# A minibinder for a bacterial 2Fe-2S domain

A proline juts from a loop near the C-terminus of this target, a bacterial 2Fe-2S iron-sulfur cluster binding domain. Its ring lay beneath several side chains of the starting design, an 89-residue minibinder. All structures and binding effects here were predicted by computer, and none was measured.

Target: MSDDAVDVPFVARLAASGIDLFVPADRTLLDILIDADIDVSTSCEEGTCGSCEVPVIDGVPDHRDTVLTAEERASCAQILVCVSRSRTPMIVLDL

Starting binder: SNNIILTKEQKDEIIRIFINTLLEVEGLDETKERFSDKAKEAFADRLMKYLIKQGYSEEDAKFGVEMFISMMNRYPAAVMLDFALKLLQ

Predicted complex (target, then binder):
């Protein structure tokens, strides 16, 4: 009840794989990546360990992790795909 | 719920539907900042029909339409147009 943010769908463009994935509001980016057989490291899936870190080529992450520093979040150079989403309609990842 | 992976041809056609709908309903008025309800409803109908024709179930097509409409509701028109251009690439 304390979370008034409404999740919004976005597109994850996987630059290395050459595909675009639609991420619905009710699924995590990680779940979508797994369903598409994208090889992503994962350990806790709670945004606390950093194992799901992925470089961001373009777009602005909606950071929800507890791992990145404020400077790292502001750089928009990386994202923890297990919990974080996108503030832009498309985010381009080095996957 | 479905994991949607679109071909380039499907992406191109969805964007064409999006742009043509906006042109028909809103026109080419560079001062518009938001999509009208009329434009969103027209696009939703056209996208739904397209996705059914592509072989998606009614449930999956509805889910995909709702995703796109949610984006149109959340983002300014200029941001969505930039997104459309990026999808064409």
């Amino acid at each position: 009840m304390s979370d008034d943010a409404v999740d919004v769908p976005f597109v994850a463009r996987l630059a290395a794989s050459g595909i675009d994935l639609f991420v619905p509001a009710d699924r995590t980016l990680l779940d979508i990546l797994i369903d598409a057989d994208i090889d992503v490291s994962t350990s806790c899936e709670e945004g606390t360990c950093g194992s799901c870190e992925v470089p961001v080529i373009d777009g602005v992450p909606d950071h929800r992790d507890t791992v990145l520093t404020a400077e790292e979040r502001a750089s928009c150079a990386q994202i923890l795909v297990c919990v974080s989403r996108s503030r832009t309609p498309m985010i381009v990842l080095d996957l | 719920s479905n994991n949607i992976i679109l071909t380039k041809e499907q992406k191109d056609e969805i964007i064409r539907i999006f742009i043509n709908t906006l042109l028909e309903v809103e026109g080419l008025d560079e001062t518009k900042e938001r999509f009208s309800d009329k434009a969103k409803e027209a696009f939703a109908d056209r996208l739904m029909k397209y996705l059914i024709k592509q072989g998606y179930s009614e449930e999956d097509a509805k889910f995909g339409v709702e995703m796109f409409i949610s984006m149109m509701n959340r983002y300014p028109a200029a941001v969505m147009l930039d997104f459309a251009l990026k999808l064409l690439q």

That proline is the target's P89, and the site stretched from it to the target strand bearing D20 and F22. Each trial altered the running best and was compared with it.

## The binder's N-terminal loop and helices 3 and 4

Trial 1 combined N3->S in the N-terminal loop with F63->L and M71->E in helix 3, and predicted affinity fell sharply. F63 had rested on target P24 and M71 between target P9 and P89, while N3 only grazed the surface. The variant had no reliable placement. A charge between the prolines was a plausible cause, though it was not tested alone.

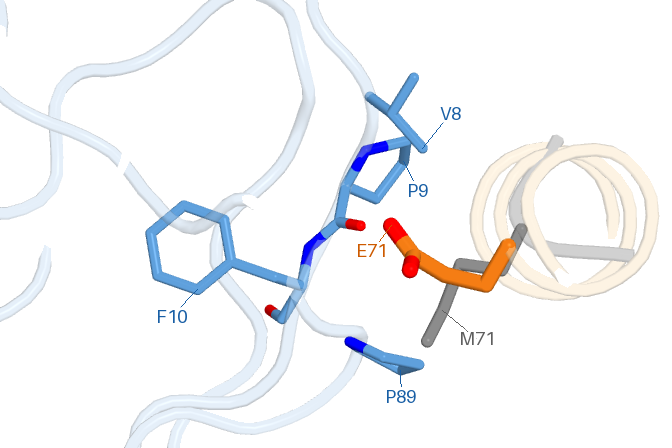
M71->E laid onto the earlier pose near target P9 and P89, with the old side chain gray, the new one orange and target residues blue. The close-ups each come from a single predicted structure, whose polar contacts are dashed; the text goes by what most predictions agree on, which may be fewer bonds.

In trial 2, I4->V in the same loop left predicted affinity about level. Isoleucine had brushed target D20 and F22, and valine still brushed F22, so there was apparently little to lose.

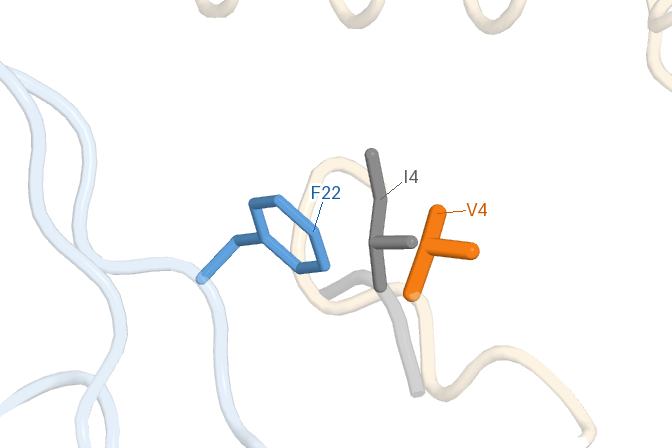
I4->V beside target F22.

Trial 3 made M80->Y and L87->Y in helix 4, and the modelled interaction became much weaker. M80 had skimmed target P89, and L87 had leaned on target M90. No dependable pose emerged, perhaps because one or both rings were too bulky.

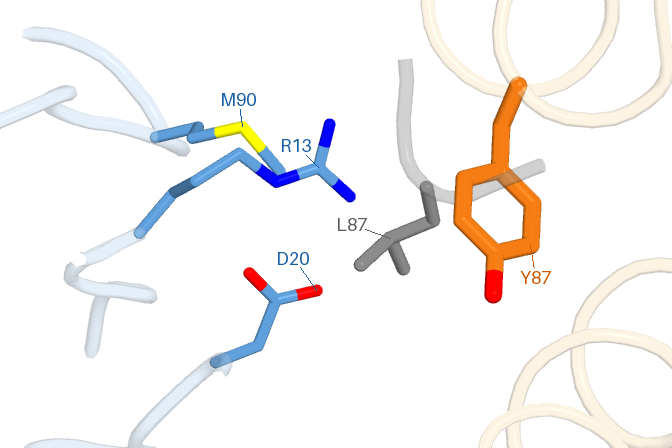
L87->Y overlaid on the earlier pose near target R13, D20 and M90.

## Binder position 75 and the target's D20 strand

Trial 4 paired Y75->I, in the loop between helices 3 and 4, with L87->N. Predicted affinity dropped steeply. Y75 had covered target R87, T88 and P89 and hydrogen-bonded to the backbone of R87. With both that ring and the leucine on target M90 replaced, the complex could not be modelled convincingly.

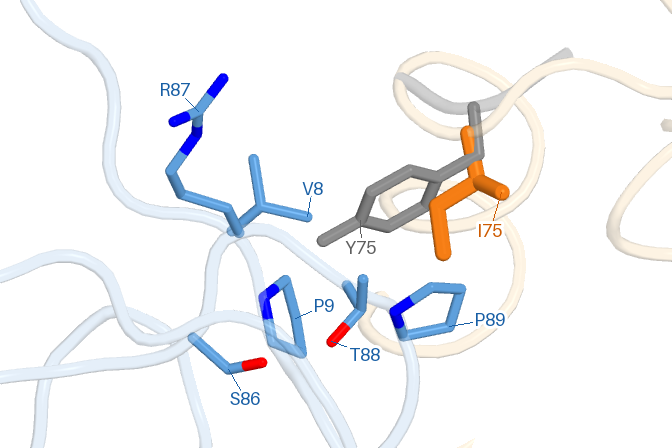
Y75->I overlaid on the earlier pose near target P9, R87, T88 and P89.

Y75->R alone, in trial 5, greatly weakened the modelled interaction. The binding position became uncertain, suggesting that a flexible, charged chain was a poor substitute for a ring against target P89.

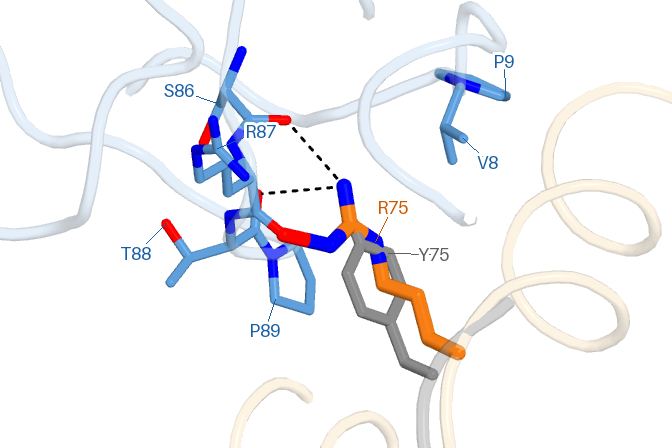
Y75->R near target R87, T88 and P89.

Trial 6 tried K11->R in helix 1, and predicted affinity fell. Both residues formed a salt bridge with target D20 while sitting near the like charge of target R13, so the contacts did not explain the loss.

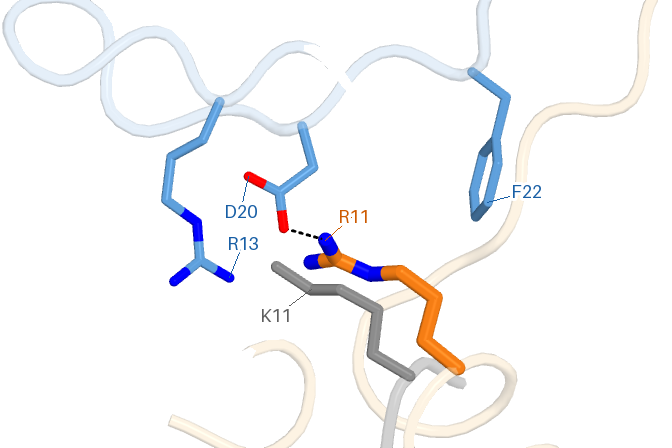
K11->R near target R13, D20 and F22.

With Y75->M in trial 7, predicted affinity fell far below the running best. Again no trustworthy pose was found. Methionine is hydrophobic but lacks a flat face, so greasiness alone seemed insufficient over the target's loop.

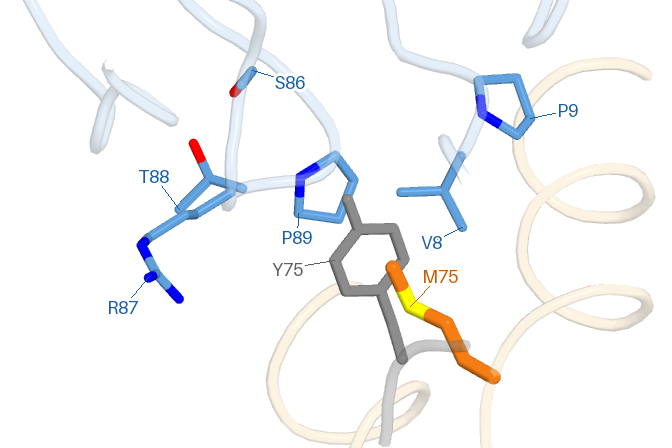
Y75->M near target R87, T88 and P89.

Trial 8 tested Y75->F, and the modelled interaction held roughly steady. Phenylalanine gave up the hydrogen bond to target R87 but lay against target V8, T88 and P89. This suggested that the ring mattered more than the hydroxyl. The starting design remained the running best.

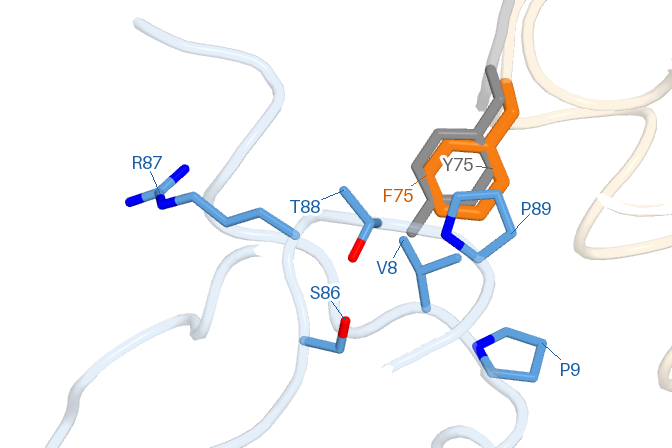
Y75->F against target V8, T88 and P89.

## Around target V8, P9 and P89

Trial 9 introduced R74->N at the end of helix 3, and predicted affinity rose. Arginine had touched target V8, whereas asparagine also met P9. The binder's S70 left P9, but its I4 and F68 reached target F22, and M71 reached target V11. The shorter, neutral side chain may have let the surfaces settle together. This became the running best.

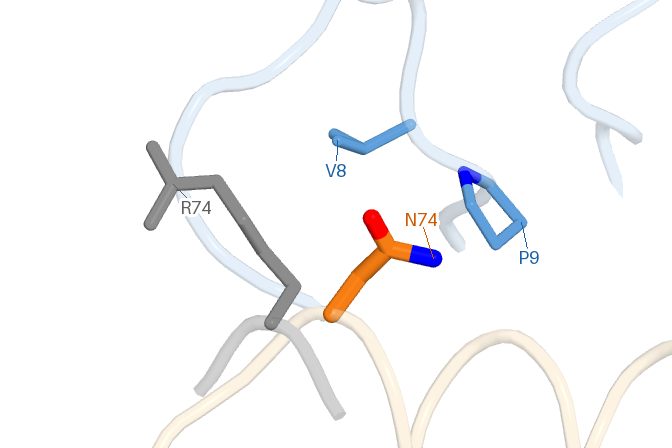
R74->N beside target V8 and P9.

Trial 10 joined L6->Y in the N-terminal loop to Y75->I, and the modelled interaction weakened severely. L6 had sat on target F22, and Y75 had by now been hydrogen-bonding to the backbones of target P9 and T88. The variant lacked a credible pose, like earlier ones without a ring at 75, leaving the effect of L6->Y unknown.

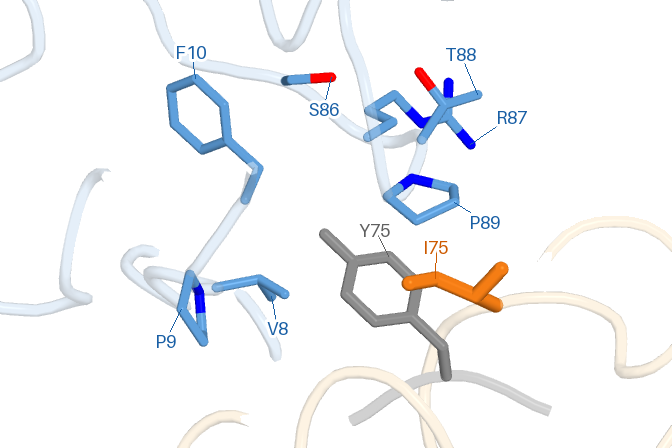
Y75->I near target P9, T88 and P89.

In trial 11, I5->T and Y75->N brought a large fall in predicted affinity. I5 had lightly touched target I19, D20 and L21, but threonine made no lasting contact. Asparagine kept only target P89, losing the tyrosine's hydrogen bonds and its contact with T88. Both substitutions removed nonpolar surface, and either could have contributed.

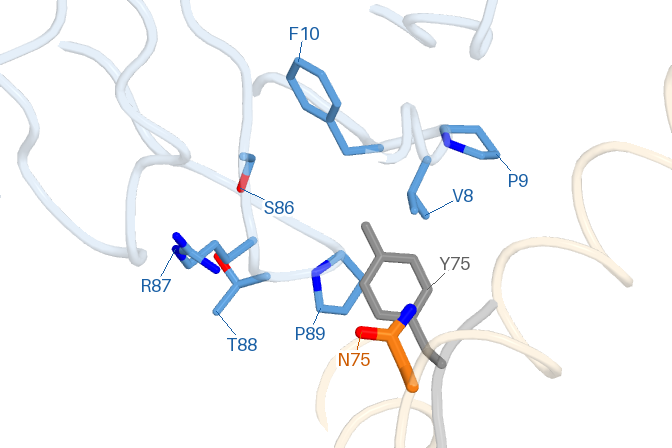
Y75->N near target P9, T88 and P89.

Trial 12 made I4->L, Y75->W and, in helix 4, V79->A. The modelled interaction grew stronger. Tryptophan spread across target V8, R87, T88 and P89 and kept a hydrogen bond to the backbone of P9. Alanine still touched P89, while leucine only skimmed target D20 and F22. The smaller residue at 79 may have made room for the larger ring, though no substitution could be credited separately. All three were carried forward.

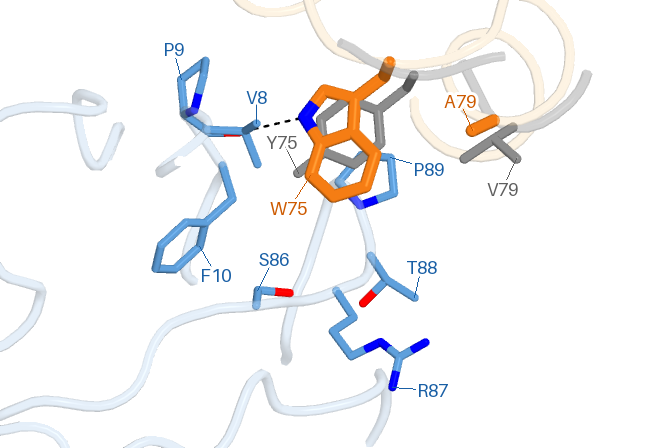
Y75->W and V79->A around target V8, P9, R87, T88 and P89.

## The hydrophobic faces of helices 3 and 4

Trial 13 combined I5->E and F63->Y with F83->R in helix 4, and predicted affinity fell heavily. F83 had covered target V11, P89 and M90. Arginine kept only M90 of these and formed a salt bridge with target D58. Tyrosine at 63 lost target P24 and loosened on F22, and glutamate at 5 found no stable partner. The new salt bridge apparently could not offset the lost packing.

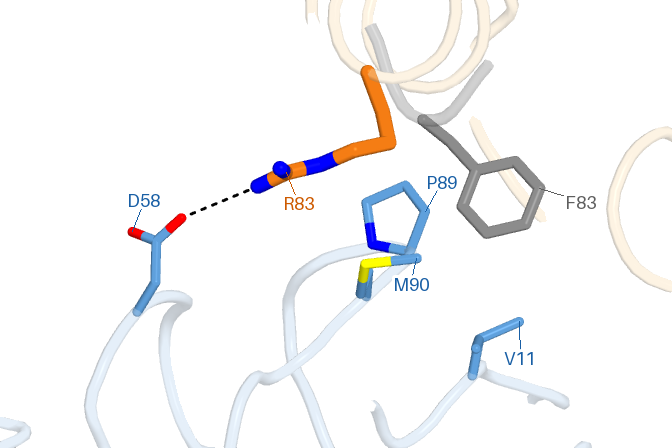
F83->R near target V11, D58, P89 and M90.

The modelled interaction was far weaker in trial 14, which made M67->Q in helix 3 and A79->F and K86->M in helix 4. M67 had lain on target F22 and P24, A79 on P89, and K86 had formed a salt bridge with target D58. No convincing pose remained. Added polarity, crowding and the lost charge were all possible causes.

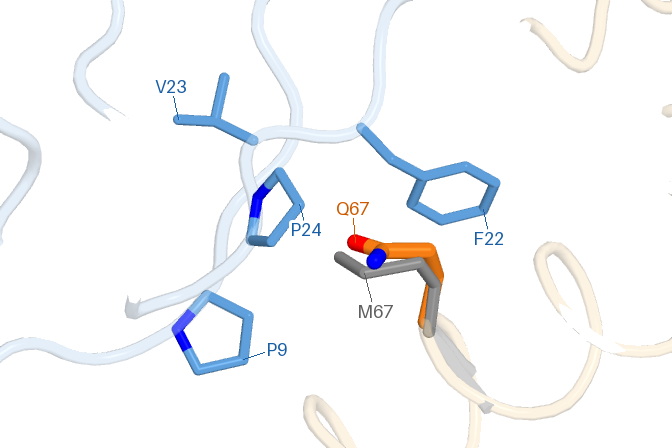
M67->Q overlaid on the earlier pose near target P9, F22 and P24.

Trial 15 paired F63->Y with M71->L, and predicted affinity declined. Tyrosine again lost target P24. Leucine retained target P9, F10 and F22 but missed V11 and P89, which methionine had reached. The longer, unbranched chain probably spanned this patch better, although the two effects were not separated.

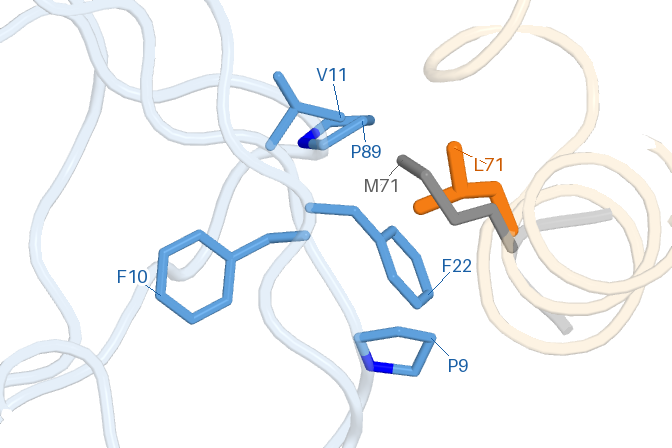
M71->L among target P9, F10, V11, F22 and P89.

## Along the target's F22 strand

After L4->A in trial 16, predicted affinity was essentially unchanged. Alanine lost leucine's glancing contacts with target D20 and F22, while the binder's N3 moved onto target L21 and F22, perhaps compensating. The running best kept L4.

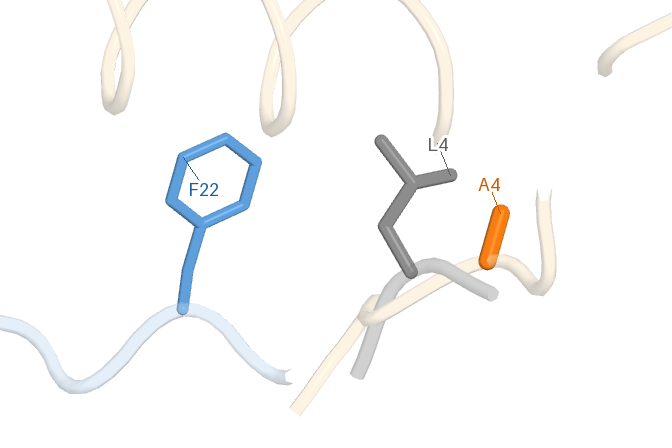
L4->A near target F22.

Trial 17 made K11->F and L87->V, and the modelled interaction strengthened. Phenylalanine traded the salt bridge with target D20 for packing against target V11, D20 and F22, and removed a positive charge near target R13. Valine touched target M90, whereas leucine had been making a backbone hydrogen bond with R13. Extra nonpolar contact and less repulsion could explain the gain, but neither substitution was tried alone. Both were kept.

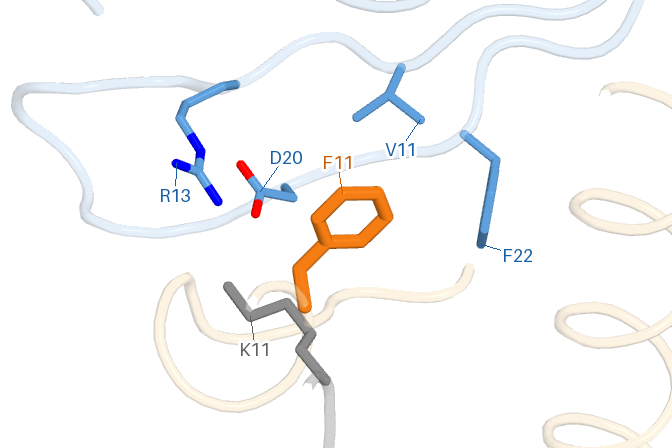
K11->F near target V11, R13, D20 and F22.

## The whole interface

The design from trial 17 was the best overall, with a confidently modelled interface and a predicted affinity far above the start. It carried I4->L, K11->F, R74->N, Y75->W, V79->A and L87->V.

Final binder: SNNLILTKEQFDEIIRIFINTLLEVEGLDETKERFSDKAKEAFADRLMKYLIKQGYSEEDAKFGVEMFISMMNNWPAAAMLDFALKVLQ

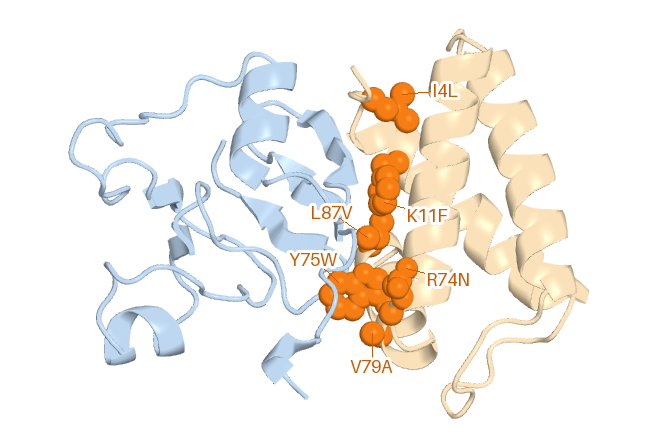
The final complex, with the target pale blue, the binder pale orange and side chains that differ from the start as orange spheres.

The predictions favored a largely nonpolar surface over two parts of the target. Around target P9 and P89, they favored an aromatic ring at binder position 75, with tryptophan beside a small A79 in the best design, and asparagine over arginine at 74. M71 linked this patch to target F22, while F83 and V87 covered target M90.

Along the target's F22 strand, the favored design used the hydrophobic binder residues I5, L6, F11, M67 and F68, with F63 on nearby target P24. Position 4 tolerated several aliphatic side chains. Polar contacts lined the edge, including a salt bridge from binder D12 to target R13.

The predictions argued most clearly against nonaromatic residues at 75 and arginine at 11. More tentatively, since these came only in combinations, they disfavored polar or charged residues at 5, 67, 71 and 83, tyrosine at 63, and bulky rings at 79, 80 and 87.